# A minibinder against a Spirosoma tissue inhibitor of metalloproteinase

The binder covers a surface made of a short, cysteine-containing strand and the aromatic-rich loops around it. This surface belongs to a tissue inhibitor of metalloproteinase from Spirosoma, and the sequence shown may be one domain of the protein. All structures and binding outcomes here are computed by a prediction model, and none is measured.

Target sequence: MKFSYPTFAIAFLLSTTSIVTYACGCVRNPTWTLKDELNSSSLAVKGKVISVTDYIAPEFPWPQKLFRLVIKNKYKSPVNTPDTVSIITGQDGADCGYAFKIGKEYIVYATNWEQKDTIRKVIKESILDMFYTSICTLTKETNRKELVRLNRLTH

Starting 71-residue binder: DLEEFFANPDKPKEFESKEELEEAPLELMEYLIEELKEGGEDPDVYIEFSEGRNRAIVWYDGVKFAFKVKD

This is the structural model for those sequences.
């Protein structure tokens, strides 16, 4: 009776294929560079995360997280950006949220969270301190090589 | 319908199934890329799909378009 090997092999292969699960999916230019990221971002900073809260925007259909970031270095920012800003991101990795840890420093690339000009809406009070990032950006833990590159590209 | 997106940008587009949802963000991205290239710009458009494919956001130059499967 020679069923044991084929049975085990099939079960093993199905188990290994079942282990591969999809995380958040990013569909972006596969040759995306740091320069591209800077061009597309309104904020590029090194900063320290000091807090996190749940965030429910009236105009957004599911909850997010809001991290407060104390900026240590600005490489790019809107005019009059305060020293502490809010970084909105997905609630967890399944929603492409970046998993910031309180007390850690990061290089953050982010866009304006609420850009009013793209809608018929009157744009009066820009929300100067709210930005969005995700795991689909080049946001990462701080590292010396990238800080040197950022300084070169922005100065 | 892209006119509906631009008329009501704050409302998510809702779909009956994950299969329908997976196609719509890609179609919007392709449309935006074609329109931007016609204007002589390098497009900055990308998509974030949730793990379960029941939510998506298309990002275009800091503007977000939300997609979801009906609860």
């Amino acid at each position: 009776m020679k069923f044991s090997y084929p049975t085990f092999a099939i079960a093993f292969l199905l188990s290994t294929t079942s282990i591969v699960t999809y995380a958040c999916g990013c569909v972006r230019n596969p040759t995306w560079t740091l320069k591209d990221e800077l061009n597309s971002s309104s904020l590029a900073v090194k900063g320290k995360v000091i807090s996190v809260t749940d965030y429910i925007a009236p105009e957004f259909p599911w909850p997010q997280k809001l991290f407060r970031l104390v900026i240590k270095n600005k490489y790019k920012s809107p005019v009059n950006t305060p020293d502490t800003v809010s970084i909105i991101t997905g609630q967890d990795g399944a929603d492409c949220g970046y998993a910031f840890k309180i007390g850690k420093e990061y290089i953050v690339y982010a866009t304006n969270w609420e850009q009013k000009d793209t809608i018929r809406k009157v744009i009066k009070e820009s929300i100067l301190d709210m930005f969005y990032t995700s795991i689909c950006t080049l946001t990462k833990e701080t590292n010396r090589k990238e800080l040197v590159r950022l300084n070169r590209l922005t100065h | 319908d892209l006119e509906e997106f631009f008329a009501n940008p704050d409302k998510p587009k809702e779909f009956e199934s994950k299969e329908e949802l997976e196609e719509a963000p890609l179609e919007l991205m392709e449309y935006l890329i074609e329109e931007l290239k016609e204007g002589g710009e390098d497009p900055d458009v990308y998509i974030e799909f949730s793990e379960g494919r029941n939510r998506a956001i298309v990002w275009y130059d800091g503007v977000k378009f939300a997609f979801k499967v009906k609860d």

In the starting model, binder strand 2 pairs with the target strand through backbone hydrogen bonds, I47 to target V27 and F49 to target G25. Binder strands 3 and 4 lie against target F60, P61, W62 and W113. Each variant is compared with the baseline, the best design up to that point.

## The face of the binder's sheet

Predicted binding by the Y46L, K64I variant trails that of the baseline. On strand 2, leucine keeps the tyrosine's packing against target R28 and C136. On strand 4, isoleucine cannot make the lysine's hydrogen bond to the target W113 backbone, and it trades target F60 for Y132 as the pose shifts. The lost bond may matter, but the mutations are not tested separately, and both are dropped.

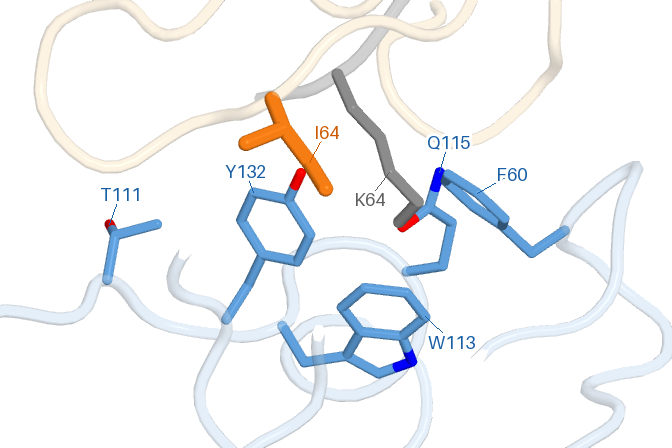
K64I with target F60, W113 and Y132; in close-ups the old side chain is gray, the new one orange and target residues blue. These views use one predicted model apiece and draw its polar contacts as dashes; the discussion ignores those that don't recur across predictions.

Together, I47H and A66W leave the binder's modelled hold on the target far looser, with no reliable pose. In the baseline, I47 packs against target V27 in the strand pairing, and A66 sits against target P61 and W62. A polar ring at the first site or a bulky one at the second could spoil the fit. Neither is kept.

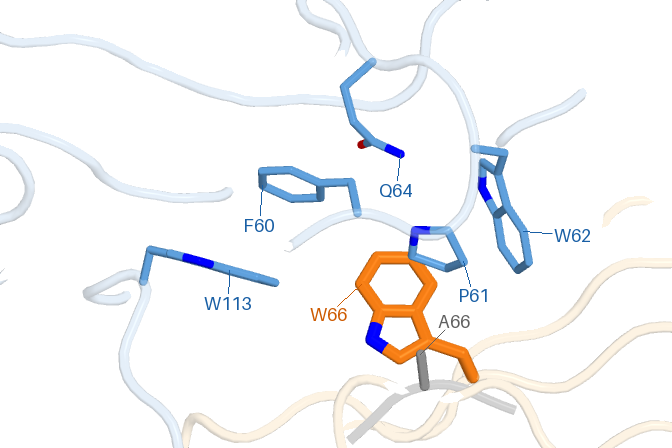
A66W with target F60, P61 and W62.

## Binder loops and the margins of the sheet

Engineered into the baseline, D10R preserves predicted binding. This loop aspartate lies against target E59, whereas arginine forms a salt bridge with target E114. The pairing looks favorable, but exposed salt bridges compete with water and often add little. D10 stays.

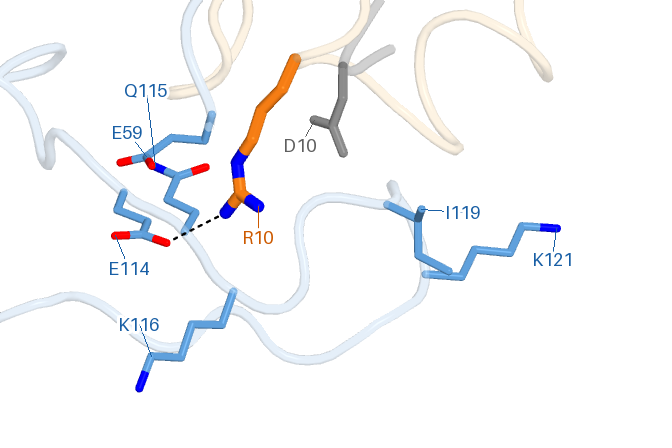
D10R with target E59 and E114.

Computed binding by the F67M variant resembles that of the baseline. Both side chains at this strand 4 position only graze target W62, so there is probably little to gain or lose. The baseline keeps F67.

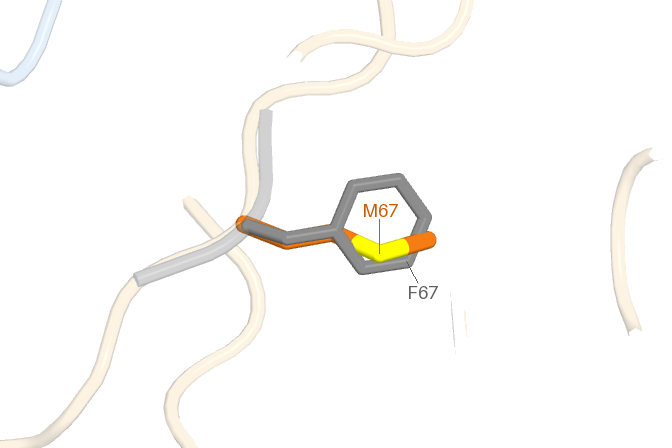
F67M, with no target residue close enough to be drawn.

E51D leaves the predicted hold about as it was. In the loop after strand 2, glutamate packs against target Y22, A23 and A94, with a backbone hydrogen bond to A94. The shorter aspartate gives up that packing but bonds through its backbone to both A23 and A94, which may compensate. It is not adopted.

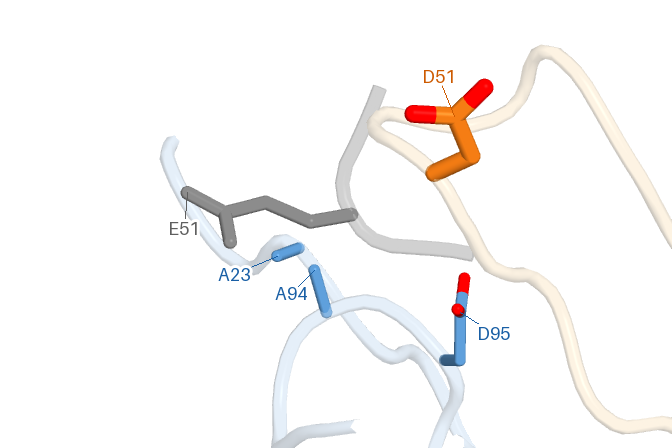
E51D with target A23, A94 and D95, the old binder overlaid on the variant's pose.

## Strands 2 to 4 and helix 2

Introduced together, R55K and A66V roughly preserve modelled binding. Binder R55, on strand 3, packs on target W62 and forms a salt bridge with target D95, while A66 touches target P61 and W62. Neither replacement makes a lasting contact, and the binder takes a different pose. The similar outcome therefore says little about what the original pose tolerates, and the baseline stands.

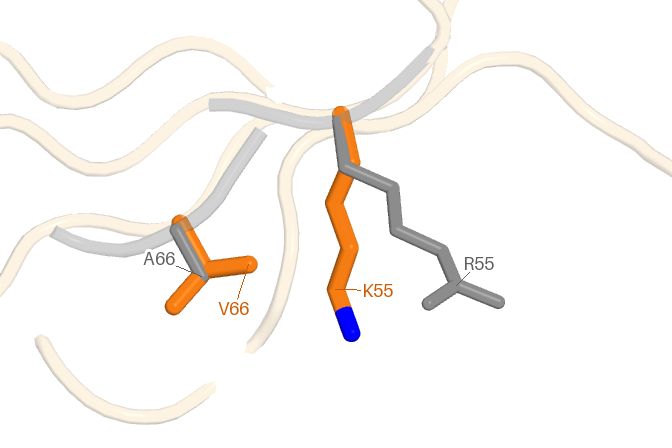
A66V and R55K, the old binder overlaid on the variant's pose, with no target residue close enough to be drawn.

Predicted binding by the K64R variant surpasses that of the baseline. Arginine retains the lysine's packing on target F60 and W113 and its hydrogen bond to the W113 backbone, and adds packing and hydrogen bonds with target Q115. Its broad guanidinium group can lie against aromatic rings while donating hydrogen bonds, a likely source of the gain. K64R joins the baseline.

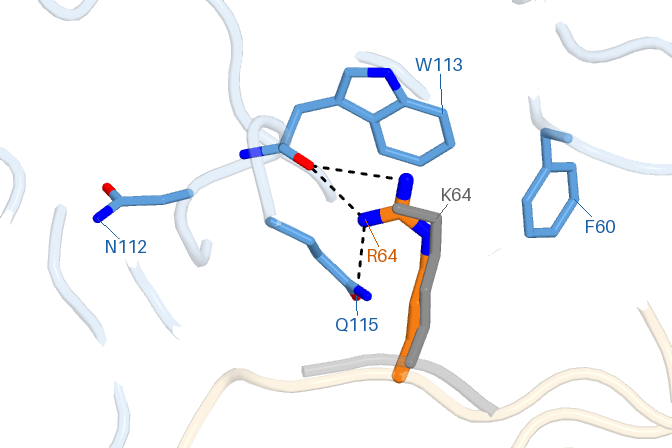
K64R with target F60, W113 and Q115.

E48L leaves the computed hold far looser, and the model finds no dependable pose. This strand 2 glutamate packs against target C96, Y132 and C136 and hydrogen-bonds to Y132 and S134. Leucine offers packing but cannot accept those bonds, suggesting that the site needs a polar tip. E48 stays.

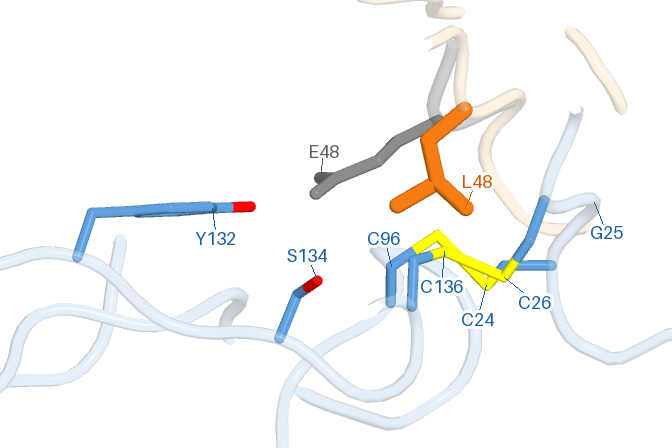
E48L, overlaid on the baseline pose, with target C96, Y132, S134 and C136.

Engineered into the baseline, V63L preserves predicted binding. Valine on strand 4 touches target I119, and leucine touches target K116 instead. One peripheral contact seems as good as the other, and V63 is retained.

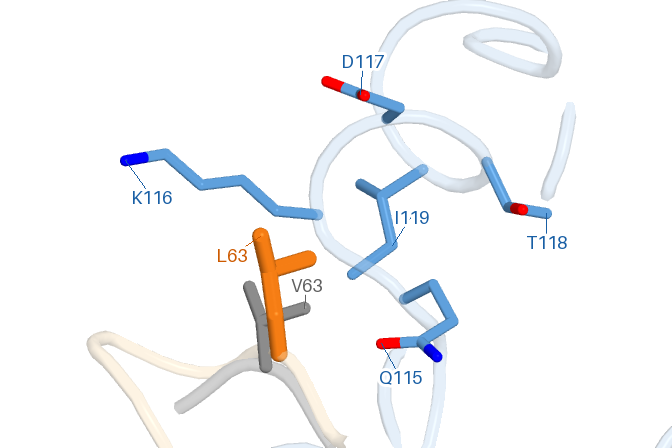
V63L with target K116 and I119.

Modelled binding by the M29Y, D44G variant resembles that of the baseline. On helix 2, tyrosine keeps the methionine's packing on target V27 and adds a hydrogen bond to the backbone of target N29. In the loop before strand 2, glycine loses the aspartate's hydrogen bond and packing with target S40. Gain and loss may cancel, or both may be minor. Neither mutation is carried forward.

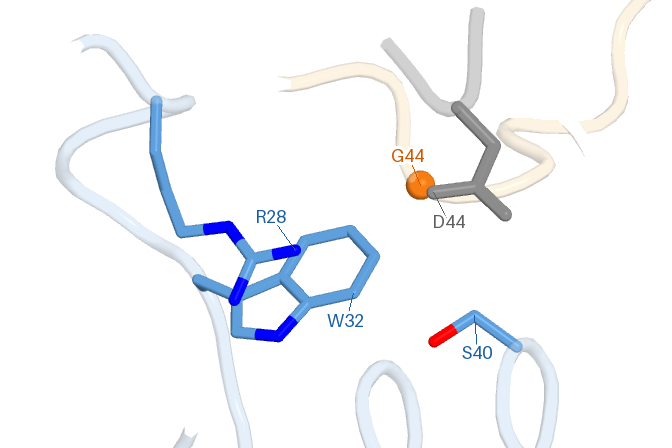
D44G with target R28, W32 and S40.

## Along the paired strands and their neighboring loops

Y46E leaves the predicted hold far looser, with no trustworthy pose. The binder's tyrosine packs against target R28 and C136, as leucine also does in the earlier double variant. Glutamate might seem a natural partner for R28, but the site appears to want nonpolar surface more than an opposite charge. Y46 stays.

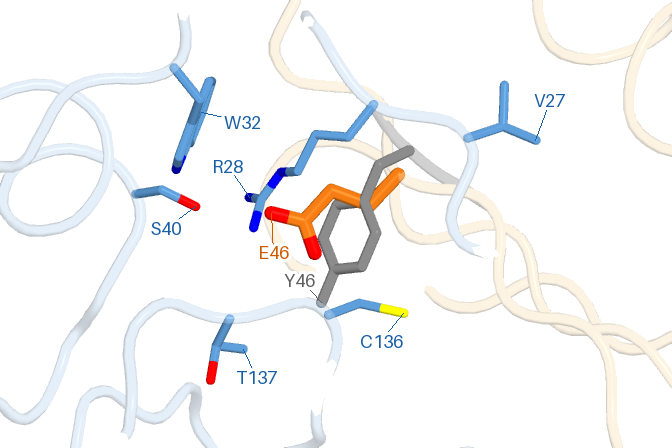
Y46E, overlaid on the baseline pose, with target R28 and C136.

Engineered into the baseline, E51Q preserves computed binding. Glutamine still packs on target A23, and the backbone hydrogen bond moves from target A94 to A23. Taken with E51D, this suggests that neither the charge nor the exact length is critical. The baseline keeps E51.

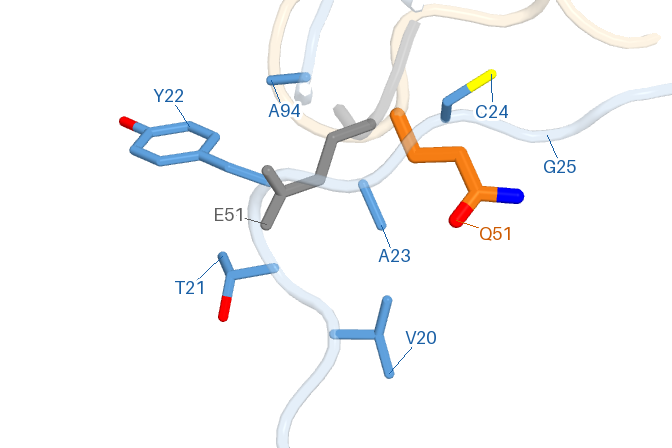
E51Q with target A23 and A94.

Predicted binding by the F49I variant falls far behind that of the baseline, and no pose is reliable. Binder F49 hydrogen-bonds to the target G25 backbone and packs over G25 and V27. A flat ring can cover the space beside a glycine in a way that branched isoleucine probably cannot, so hydrophobicity alone seems insufficient. F49 stays.

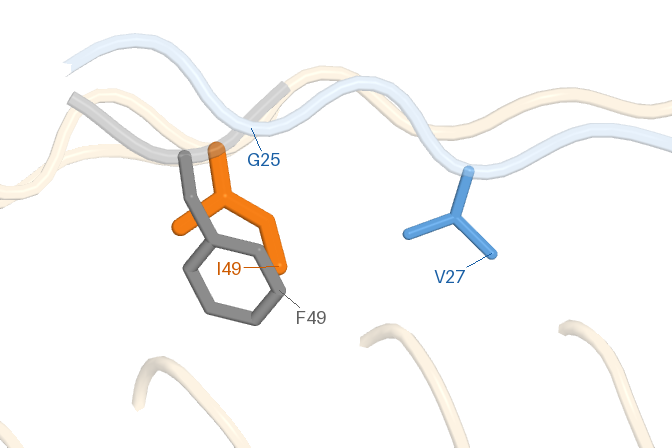
F49I with target G25 and V27.

Together, F6L and G62R leave the modelled hold tighter. Position 6, on helix 1, has no persistent target contact before or after. In the loop between strands 3 and 4, glycine only brushes target N112 and Q115. Arginine there hydrogen-bonds to the backbone of target N39, S40 and S41 and packs on S40, S42 and T111, despite the like charge of nearby target K76. These contacts make G62R the likelier cause, though it is never tested alone. Both mutations enter the baseline.

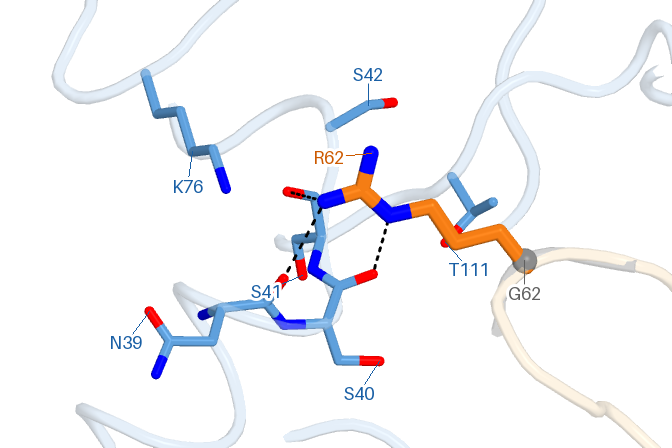
G62R with target N39, S40, S41, S42, K76 and T111.

Introduced together, E48S and F49I greatly loosen predicted binding and leave no dependable pose. Serine is probably too short to reproduce the glutamate's bonds to target Y132 and S134, and isoleucine removes the ring over target G25. Since F49I is already highly damaging alone, the effect of E48S cannot be judged. Both are dropped.

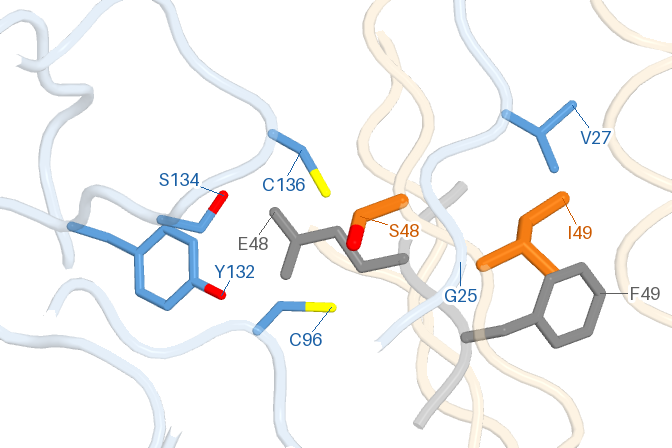
E48S and F49I, overlaid on the baseline pose, with target G25, V27, Y132 and S134.

## Helix 2 and the rim of the interface

Computed binding by the L26Y variant resembles that of the baseline. On helix 2, leucine scarcely reaches target V27, while the larger tyrosine packs against it. Elsewhere, binder Y46 loses contact with target C136, and binder D44 moves from target S40 to W32, perhaps offsetting any gain. L26 is retained.

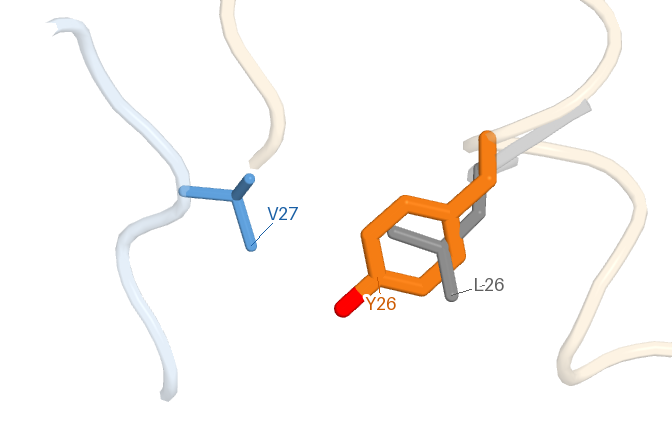
L26Y with target V27.

D10R, now on the baseline carrying F6L, G62R and K64R, leaves the predicted hold looser. In place of the aspartate's contact with target E59, arginine hydrogen-bonds to the target Q115 backbone, and binder R62 loses its bonds to the backbone of target N39, S40 and S41. The earlier baseline had no R62 bonds to lose, which may explain why the same mutation is neutral there. D10 stays.

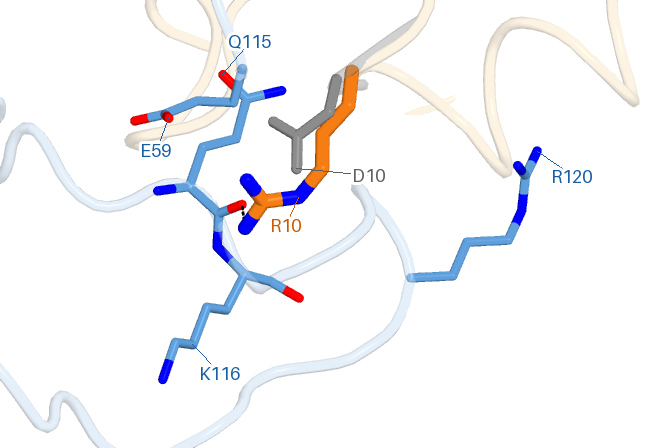
D10R with target E59 and Q115.

Introduced together, D44L and G52E greatly loosen modelled binding. Leucine exchanges the aspartate's hydrogen bond to target S40 for packing on target W32, D36, N39 and S40. At loop position 52, where glycine has no lasting contact, glutamate packs on target A94. The pose shifts, and binder E51 loses its contacts with target A23 and A94. Leucine may sit poorly among polar residues, or the loop may need glycine's flexibility. The two causes cannot be separated, and neither mutation is kept.

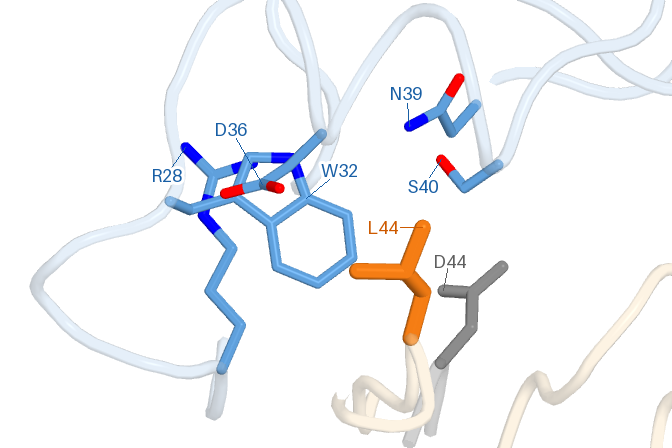
D44L with target W32, D36, N39 and S40.

Predicted binding by the L26Y, R53K variant resembles that of the baseline. Tyrosine again packs on target V27, and neither arginine nor lysine at loop position 53 stays in touch with the target. This agrees with L26Y alone, and the baseline is unchanged.

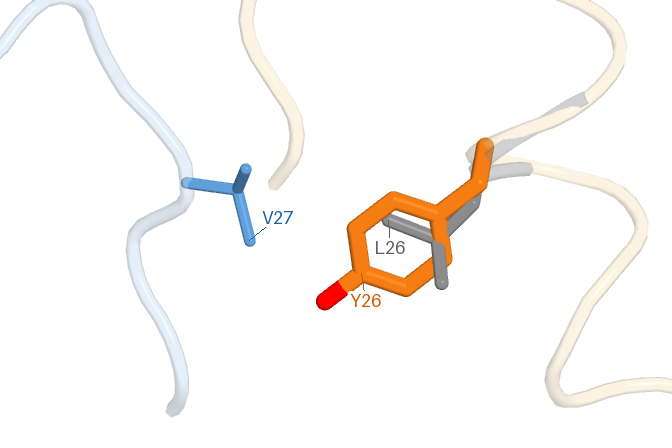
L26Y with target V27.

## The resulting complex

The best design carries F6L, G62R and K64R. It is predicted to bind far better than the starting design, and its interface is modelled with confidence.

Final binder sequence: DLEEFLANPDKPKEFESKEELEEAPLELMEYLIEELKEGGEDPDVYIEFSEGRNRAIVWYDRVRFAFKVKD

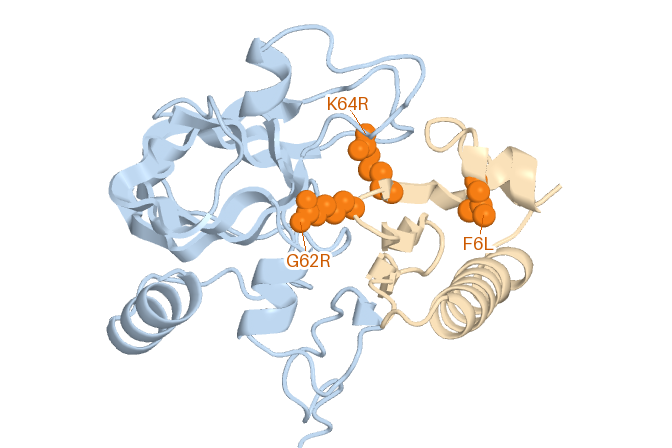
The whole final complex, with the target pale blue, the binder pale orange and side chains that differ from the start shown as orange spheres.

## What this target wants from a binder

The predictions favor a binder strand paired with target G25 and V27 and carrying well-matched side chains. Binder position 46 needs nonpolar bulk against target R28 and C136, position 48 a hydrogen-bond acceptor such as glutamate that reaches target Y132 and S134, and position 49 an aromatic ring over target G25 and V27. I47 and the small A66 are best left in place, although the evidence comes only from paired mutations.

Beyond that strand, the predictions favor long hydrogen-bond donors. Arginine at binder position 64 suits target F60, W113 and Q115. Arginine at 62, supported only in combination with F6L, reaches the target backbone from N39 to S41. Binder positions 26, 51, 53, 63 and 67 tolerate the substitutions tried, without predicted benefit.

The models argue against glutamate at binder position 46, leucine at 48, isoleucine at 49, and arginine at 10 once R62 is present. They also disfavor the pairs Y46L with K64I, I47H with A66W, and D44L with G52E. A new contact at the rim appears worth having only when the existing interface stays in place.